User: Which surface of the target, a CRISPR-associated protein from a Candidatus Competibacteraceae bacterium, does this minibinder cover?

Target: MNYKPFHLCVALKTPLITNGRLTLDAILSAARFRATADPERACSDLPLRNTNGVWHGSAALFEQPVRYTGIPFVQRLHGEQDWSLELFSVSRRVRGDVKINRSGGPYVARLDCHKACAVRHVHFFGCGEGQQAAQLIRRYLPGLGSKTNHGFGMIDTISVNPMSSDRALLNTAGFPMRPLPLTFWQDMAKPLTEDEVAINEEGWRPPYWDPSNWAICAVPVVRDVDDVYLNEWIN

Starting binder: HYSREEVLEIIEWYIRYLEENGVYSEEEAEELIRMLEEAEDVEEFFEDYFGDYFEHYSWDEIFEFLLYKRNRR

Structure prediction before any mutation:
């Protein structure tokens, strides 16, 4: 089968709880692991194009502005958002580096974790076998994100639409659509420079829980699927 | 399905693995291990500290994945 650009949309029945690391390849890896009980297949046998270790599956995007309980930070920052989200990303890196705050008490970290998102649809862009990706998710994942065993992120329907261009890695302006190792991004995103992108240390391939798969990455700051992405959607 | 001792051993291994990879200092890893050994609800402890990394996985799947990683090292 030929790998083709696609858009995958998950309609949810219940609010989503996520740490912001929700990517299409992470979802597919979890589904493959549940399907096979095989860690190696979960990290290597995905229906997506892979370029130099990077899977062509975007971070989750939302239709429009998402309100987190308490702190509407990631989804409300658009345009001028890049510098504000960069500050958020730096704070997360500093939090990872400033481990003294975590050693002050285990229960403090729990209070910093998740926000429930009142979103109706979760959008992913990929390049690969979109229908196989949808079937893998539908078959093996009752929900997306965290606390699915408590009823959050329950999946209603999944749709797949063909696209003319692969939007899994970069948008049309060259900004990342998923965590990309910084040098990988720089090679693809000229003339943009690292001063123009949010940078964070985070996972860039499955399994995302394994720090050996973390790197300094160019990271997406916009989670809104507005404009260009939706306009390229259906052909 | 896993005994308490098996669960503690795997989580302690994961904490040390995170320390080796610079996620925690030696002091932070020792404190986490001390808290783990005293935890009444080990699953809640794990979710509080590491659950963010394991979205979409069940408890049993987490331990199978961690056990696989440990056995390959």
């Amino acid at each position: 089968m030929n790998y083709k650009p696609f858009h995958l949309c998950v309609a949810l029945k219940t609010p989503l709880i996520t740490n912001g690391r929700l990517t299409l390849d992470a979802i597919l890896s979890a589904a493959r692991f549940r399907a096979t009980a095989d860690p190696e297949r979960a990290c290597s046998d995905l229906p997506l194009r892979n370029t130099n270790g990077v899977w062509h599956g975007s971070a989750a995007l939302f239709e429009q502005p998402v309100r987190y309980t308490g702190i509407p930070f990631v989804q409300r920052l658009h345009g001028e958002q890049d510098w504000s989200l960069e500050l958020f990303s730096v704070s997360r890196r500093v939090r990872g580096d400033v481990k003294i705050n975590r050693s002050g008490g285990p229960y403090v970290a729990r209070l910093d974790c998740h926000k429930a998102c009142a979103v109706r649809h979760v959008h992913f862009f990929g390049c690969g076998e979109g229908q196989q990706a949808a079937q893998l998710i539908r078959r093996y994942l009752p929900g997306l994100g965290s606390k699915t065993n408590h009823g959050f992120g329950m999946i209603d329907t999944i749709s797949v639409n063909p696209m003319s261009s692969d939007r899994a890695l970069l948008n049309t302006a060259g900004f990342p659509m998923r965590p990309l190792p910084l040098t990988f991004w720089q090679d693809m995103a000229k003339p943009l420079t690292e001063d123009e992108v949010a940078i964070n240390e985070e996972g860039w391939r499955p399994p995302y829980w394994d720090p050996s798969n973390w790197a300094i990455c160019a990271v997406p700051v916009v989670r809104d699927v507005d404009d260009v992405y939706l306009n390229e959607w259906i052909n | 399905h896993y005994s308490r001792e098996e669960v503690l051993e795997i989580i302690e291994w994961y904490i040390r693995y995170l320390e080796e990879n610079g996620v925690y200092s030696e002091e932070e890893a020792e404190e986490l291990i001390r808290m783990l050994e005293e935890a009444e609800d080990v699953e809640e402890f794990f979710e509080d500290y590491f659950g963010d990394y394991f979205e979409h996985y069940s408890w049993d799947e987490i331990f199978e994945f961690l056990l696989y990683k440990r056995n390959r090292r």

Expert: It covers the target's W209–P211 loop, a helical patch bearing A30, F33 and R34, and loops around N19 and G145. All structures and binding effects here are computed, with nothing measured. Each variant is compared with the template, the best design so far.

User: Binder F65 rests against target F33, P39, C43, P207 and W209. If the template acquires F65->M, which way does binding move?

Expert: Upward, by prediction, so this becomes the template. M65 keeps only target F33 and W209; perhaps a flexible chain fits between those rings more comfortably.

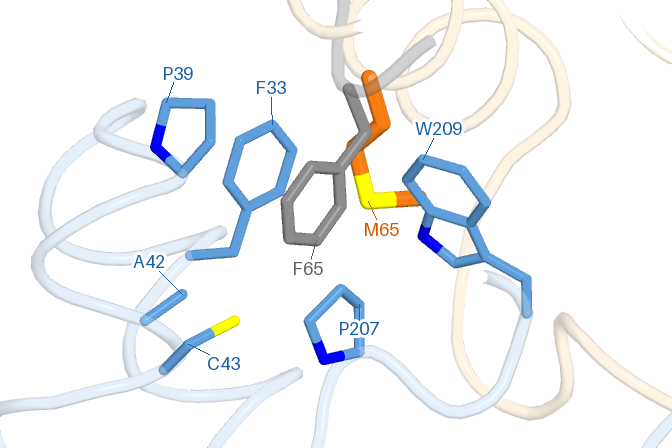
F65->M beside target F33 and W209, with the old side chain gray, the new orange and target residues blue. Each close-up shows one of several predicted models, with close polar atoms joined by dashes; the text follows the consensus of the predictions, so the two can differ.

User: Binder Y24 has no lasting contact, E28 grazes target R102, and Y57 lies against target A30 and F33. Does Y24->S+E28->K+Y57->E bind more tightly or loosely?

Expert: Neither, as modelled, so the template stays. S24 and K28 hold no contact, E57 just reaches target A30, and the binder shifts, losing hydrogen bonds to target G145 and S146. The contacts don't explain this tolerance.

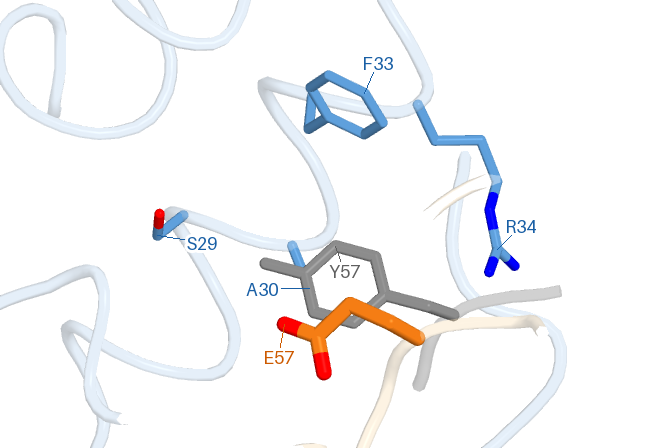
Y57->E near target A30, F33 and R34.

User: Does E28->F+D48->E+Y53->M gain or lose affinity? Binder E28 skims target R102, D48 lacks a steady partner in this template, and Y53 meets target R21, W209 and W214.

Expert: Neither is predicted. F28 gains target G105 and P106, E48 stays free, and M53 meets target V108 and W209. Gains may offset losses.

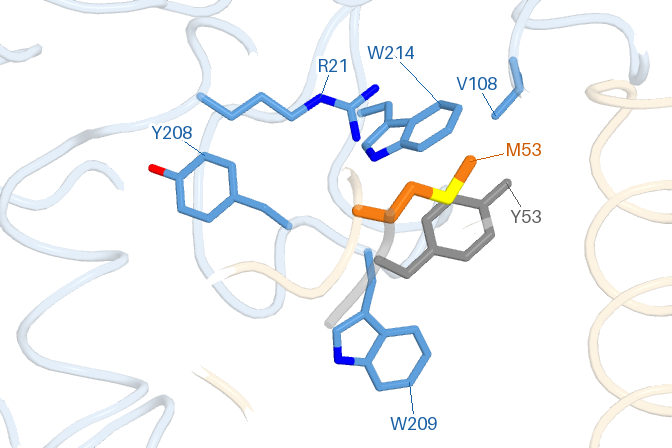
Y53->M among target V108, W209 and W214.

User: Binder Y57 touches target A30 and F33, Y68 touches target P39 and E40, and K69 lies on target W209 while salt-bridging D210. Is Y57->I+Y68->K+K69->W expected to increase affinity?

Expert: No; a large decrease is expected. I57 grazes target A30, K68 reaches target A37 and P39, and W69 meets target P39, P207 and W209. The salt bridge disappears, and binder H56 loses contacts as the pose moves. These losses probably add up, but no single edit can be blamed.

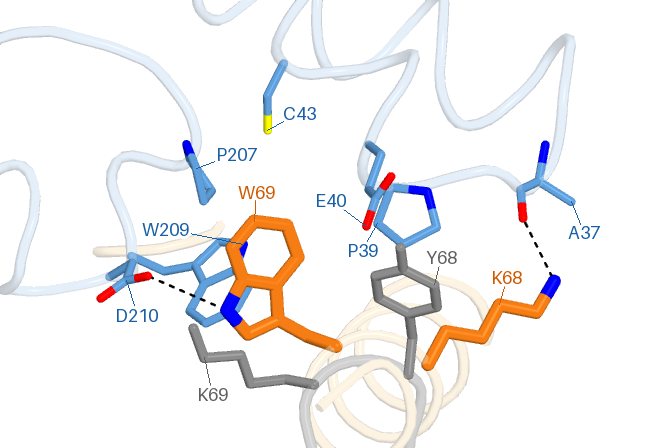
Y68->K+K69->W near target P39, W209 and D210.

User: Binder E61 touches target F33 and salt-bridges target R34. Where would E61->L take binding?

Expert: Downward, the predictions say. Leucine touches both residues but cannot pair with arginine's charge, suggesting that the salt bridge matters.

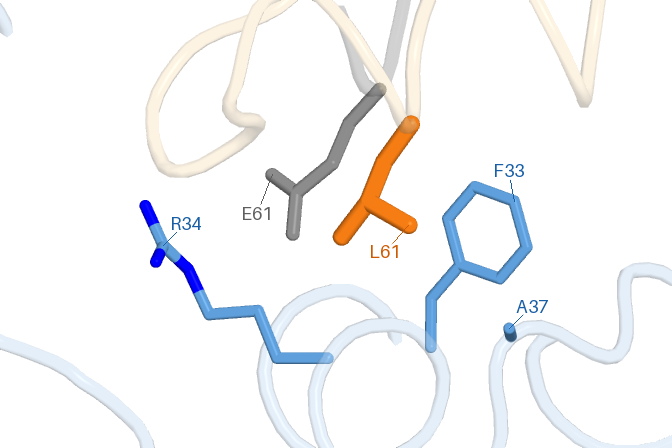
E61->L beside target F33 and R34.

User: Binder E31 has no steady partner, M65 touches target F33 and W209, and K69 engages target W209 and D210. Is E31->D+M65->W+K69->E tighter or looser?

Expert: Looser, as computed. D31 stays free, W65 spreads onto target P39, A42, C43 and P207, and E69 keeps only target W209. Although binder R73 takes over pairing with target D210, crowding at 65 or repulsion at 69 could outweigh that.

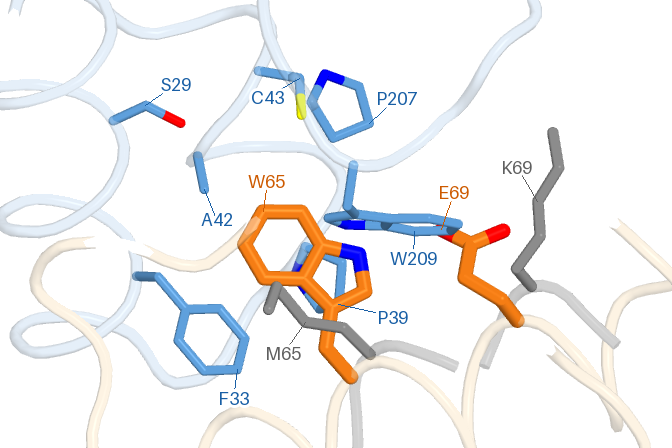
M65->W+K69->E near target F33, P207 and W209.

User: Binder Y14 leans on target W209 and hydrogen-bonds to its backbone. Does Y14->R gain or lose affinity?

Expert: It loses predicted affinity. Arginine keeps the hydrogen bond but gives up the packing, so the tyrosine ring probably contributes.

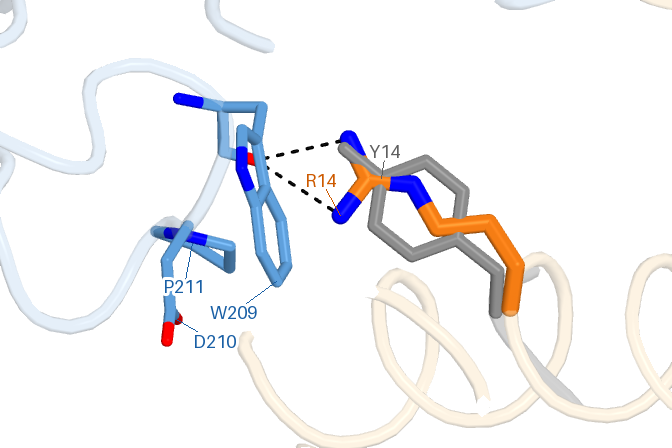
Y14->R beside target W209, D210 and P211.

User: Binder E28 brushes target R102, E31 is free, and E55 hydrogen-bonds to target T18, N19 and S146. Should E28->R+E31->T+E55->P increase affinity?

Expert: No change is expected. R28 skims target Y107, T31 stays free, and P55 only grazes target R21 and G145. The lost hydrogen bonds may be worth little, since water competes for such partners.

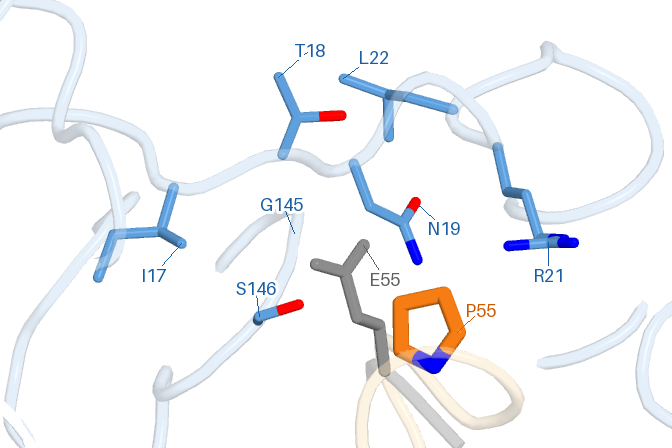
E55->P near target T18, N19 and G145.

User: Suppose binder Y57, against target A30 and F33, changes alone. Which way does Y57->R move binding?

Expert: Downward in the prediction. R57 keeps target A30 but loses F33. The glutamate variant also loses F33 without a net penalty, so positive charge near target R34 may be the trouble.

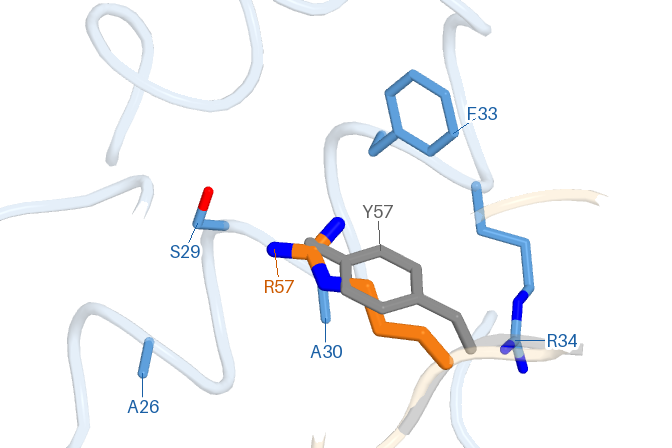
Y57->R beside target A30, F33 and R34.

User: Binder H56 nestles among target L22, I27, A30, L144 and G145, hydrogen-bonding to G145 and R34. Binder E28 grazes target R102, and E31 is free. Does E28->D+E31->Q+H56->R bind more tightly or loosely?

Expert: Far more loosely, by prediction. D28 and Q31 hold no contact. R56 trades those hydrogen bonds for one to target R21, and neighboring binder E55 and Y57 lose contacts. Arginine may be too long for this niche, though the edit isn't isolated.

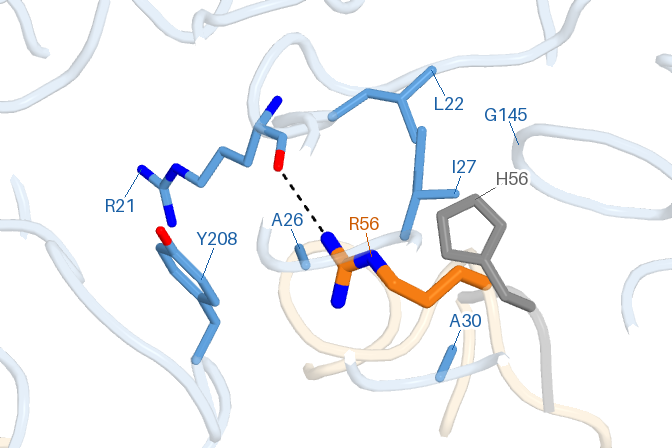
H56->R among target R21, I27, A30 and G145.

User: Binder E47 salt-bridges target K147, E55 bonds to target T18, N19 and S146, and Y68 touches target P39 and E40. Does E47->S+E55->M+Y68->L gain or lose affinity?

Expert: Predicted affinity holds level. S47 scarcely reaches target K147, M55 lies on target G145 and S146, and L68 keeps target P39. A new hydrogen bond from binder D52 to target S146 may compensate for lost polar contacts.

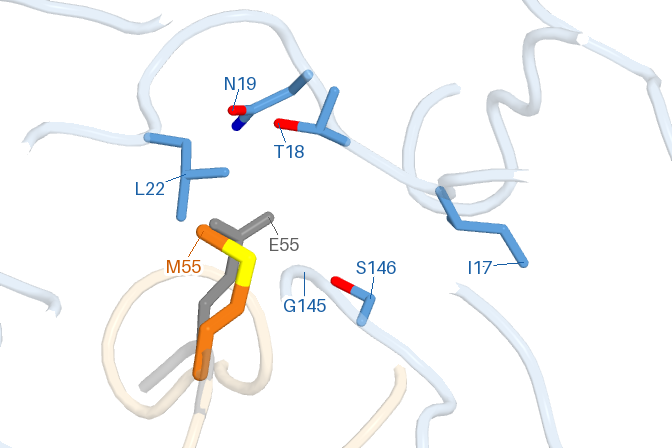
E55->M near target T18, G145 and S146.

User: Binder L32 has no lasting target contact. Is L32->G expected to raise affinity?

Expert: No; it is expected to stay similar. G32 merely brushes target Y107, so this part of the second helix seems peripheral.

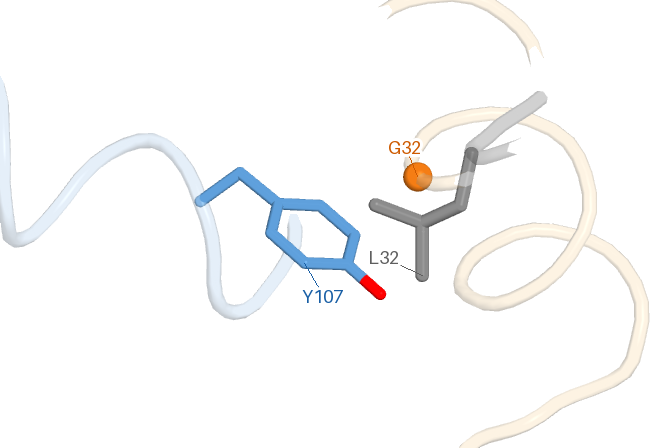
L32->G beside target Y107.

User: Binder Y17 hydrogen-bonds to target D210 and rests on it and P211. With Y17->W, where does binding go?

Expert: Downward, as modelled. Tryptophan keeps the same contacts in a shifted pose, so they don't explain the drop.

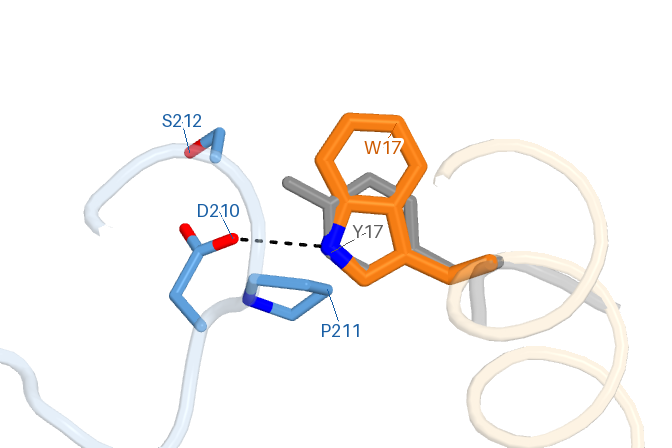
Y17->W near target D210 and P211, with the old binder laid onto the new pose.

User: Binder N21 touches target P211, while Y2 and E43 have no steady partners. Is Y2->F+N21->H+E43->L tighter or looser?

Expert: Tighter, by prediction, making this the template. H21 still touches target P211, and F2 and L43 stay off the target. The pose shifts, costing binder E47 and H56 some contacts. A ring against proline may help, but no edit can be credited separately.

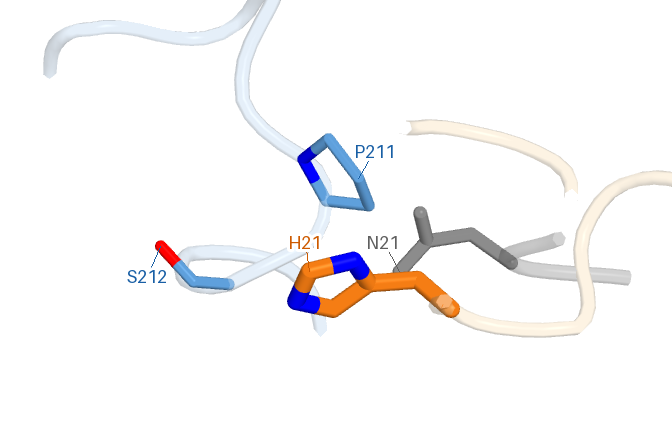
N21->H beside target P211 and S212.

User: Binder H56 now touches target L144 and G145, hydrogen-bonding to G145 and R34. Does H56->N gain or lose affinity?

Expert: Neither is predicted. Asparagine loses the packing but bonds to both partners, adding a backbone-to-backbone bond with target G145. A compact polar residue apparently suffices.

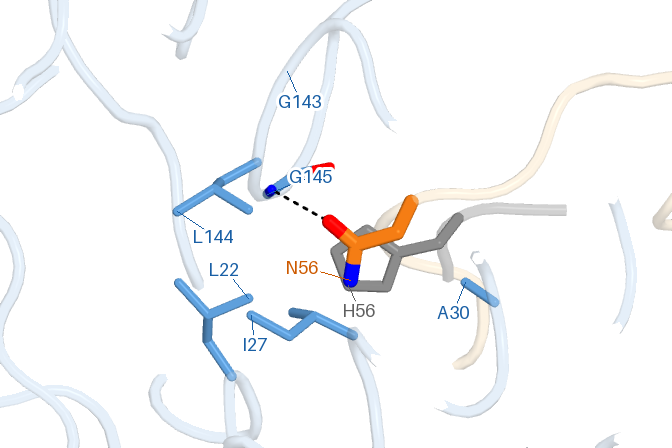
H56->N near target L144 and G145.

User: Binder E47 pairs with target K147, D48 now engages target S91 and V94, and S58 grazes target R34. Should E47->M+D48->E+S58->E increase affinity?

Expert: No change is expected. M47 lets go, E48 moves to target R110, and E58 salt-bridges target R34, perhaps replacing one charge pair with another.

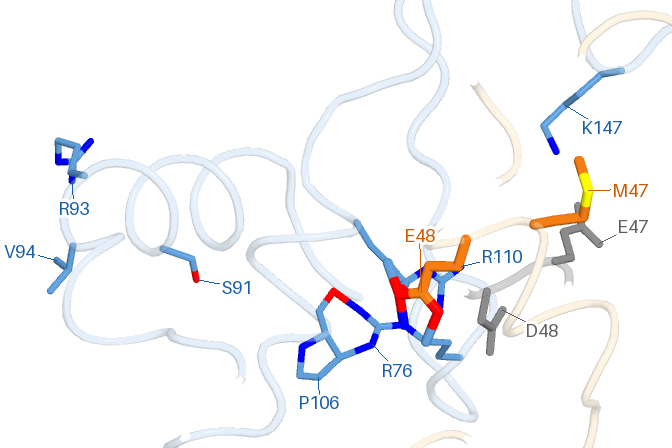
E47->M+D48->E near target S91, R110 and K147.

User: Binder D52 touches target N19 and hydrogen-bonds to it through its own backbone. Which way would D52->Q move binding?

Expert: Nowhere, by prediction. Q52 keeps the packing without the bond; new contacts elsewhere, including binder H56 against target A30, may balance that.

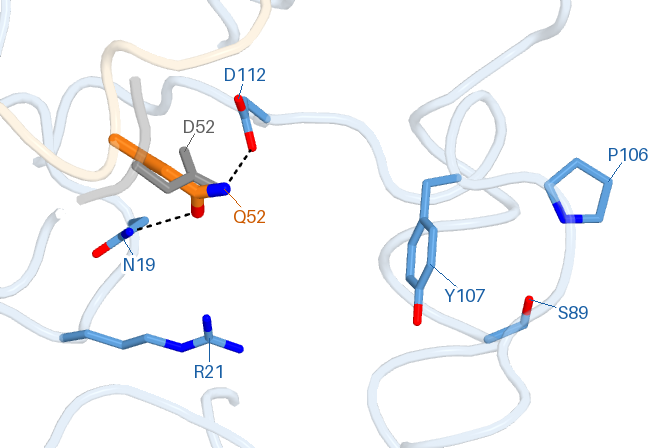
D52->Q beside target N19 and R21.

User: Binder E55 bonds to target N19 and S146 and touches G145. Does E55->L bind more tightly or loosely?

Expert: About as well, as computed. L55 rests on target G145 and S146, while binder D52 switches to a side-chain bond with target N19. As with proline and methionine, the charge seems dispensable.

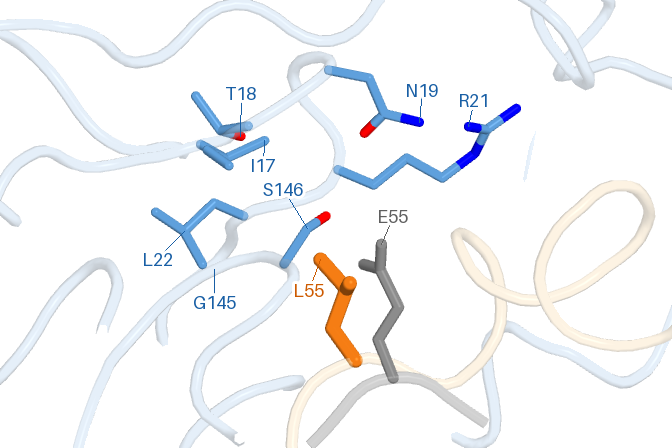
E55->L near target N19, G145 and S146.

User: Which design comes out best, and what does this target want?

Expert: The best carries Y2->F+N21->H+E43->L+F65->M: HFSREEVLEIIEWYIRYLEEHGVYSEEEAEELIRMLEEAEDVLEFFEDYFGDYFEHYSWDEIFEMLLYKRNRR

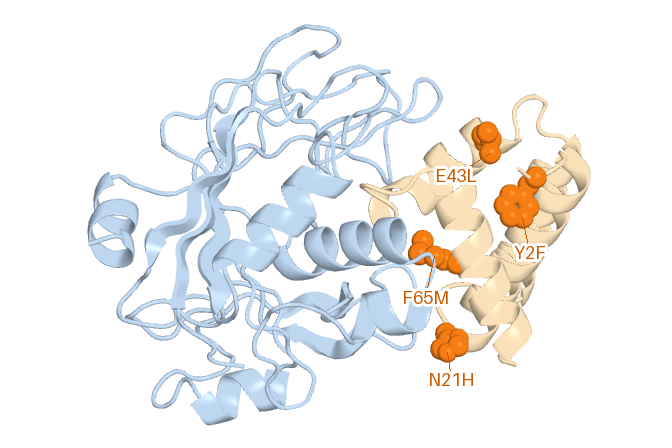
The final complex, target pale blue and binder pale orange, with side chains differing from the start as orange spheres.

It is predicted to bind far better than the start, with a confidently modelled interface. Binder Y14, Y53, F54, M65, L66 and K69 surround target W209, while binder Y17, L18 and H21 cover target P211.

On the binder, the predictions favor tyrosines at 14 and 17, flexible methionine over an aromatic at 65, and glutamate at 61 facing target R34. Histidine or asparagine suits 56, bonding to target G145. Combined edits more tentatively support histidine at 21 and lysine at 69 opposite target D210. Binder positions 47, 48, 52 and 55 tolerate change.

They favor avoiding arginine at 14, 57 and probably 56, tryptophan at 17, and leucine in place of the acid at 61. Fit and matching charge appear to count for more than extra contacts.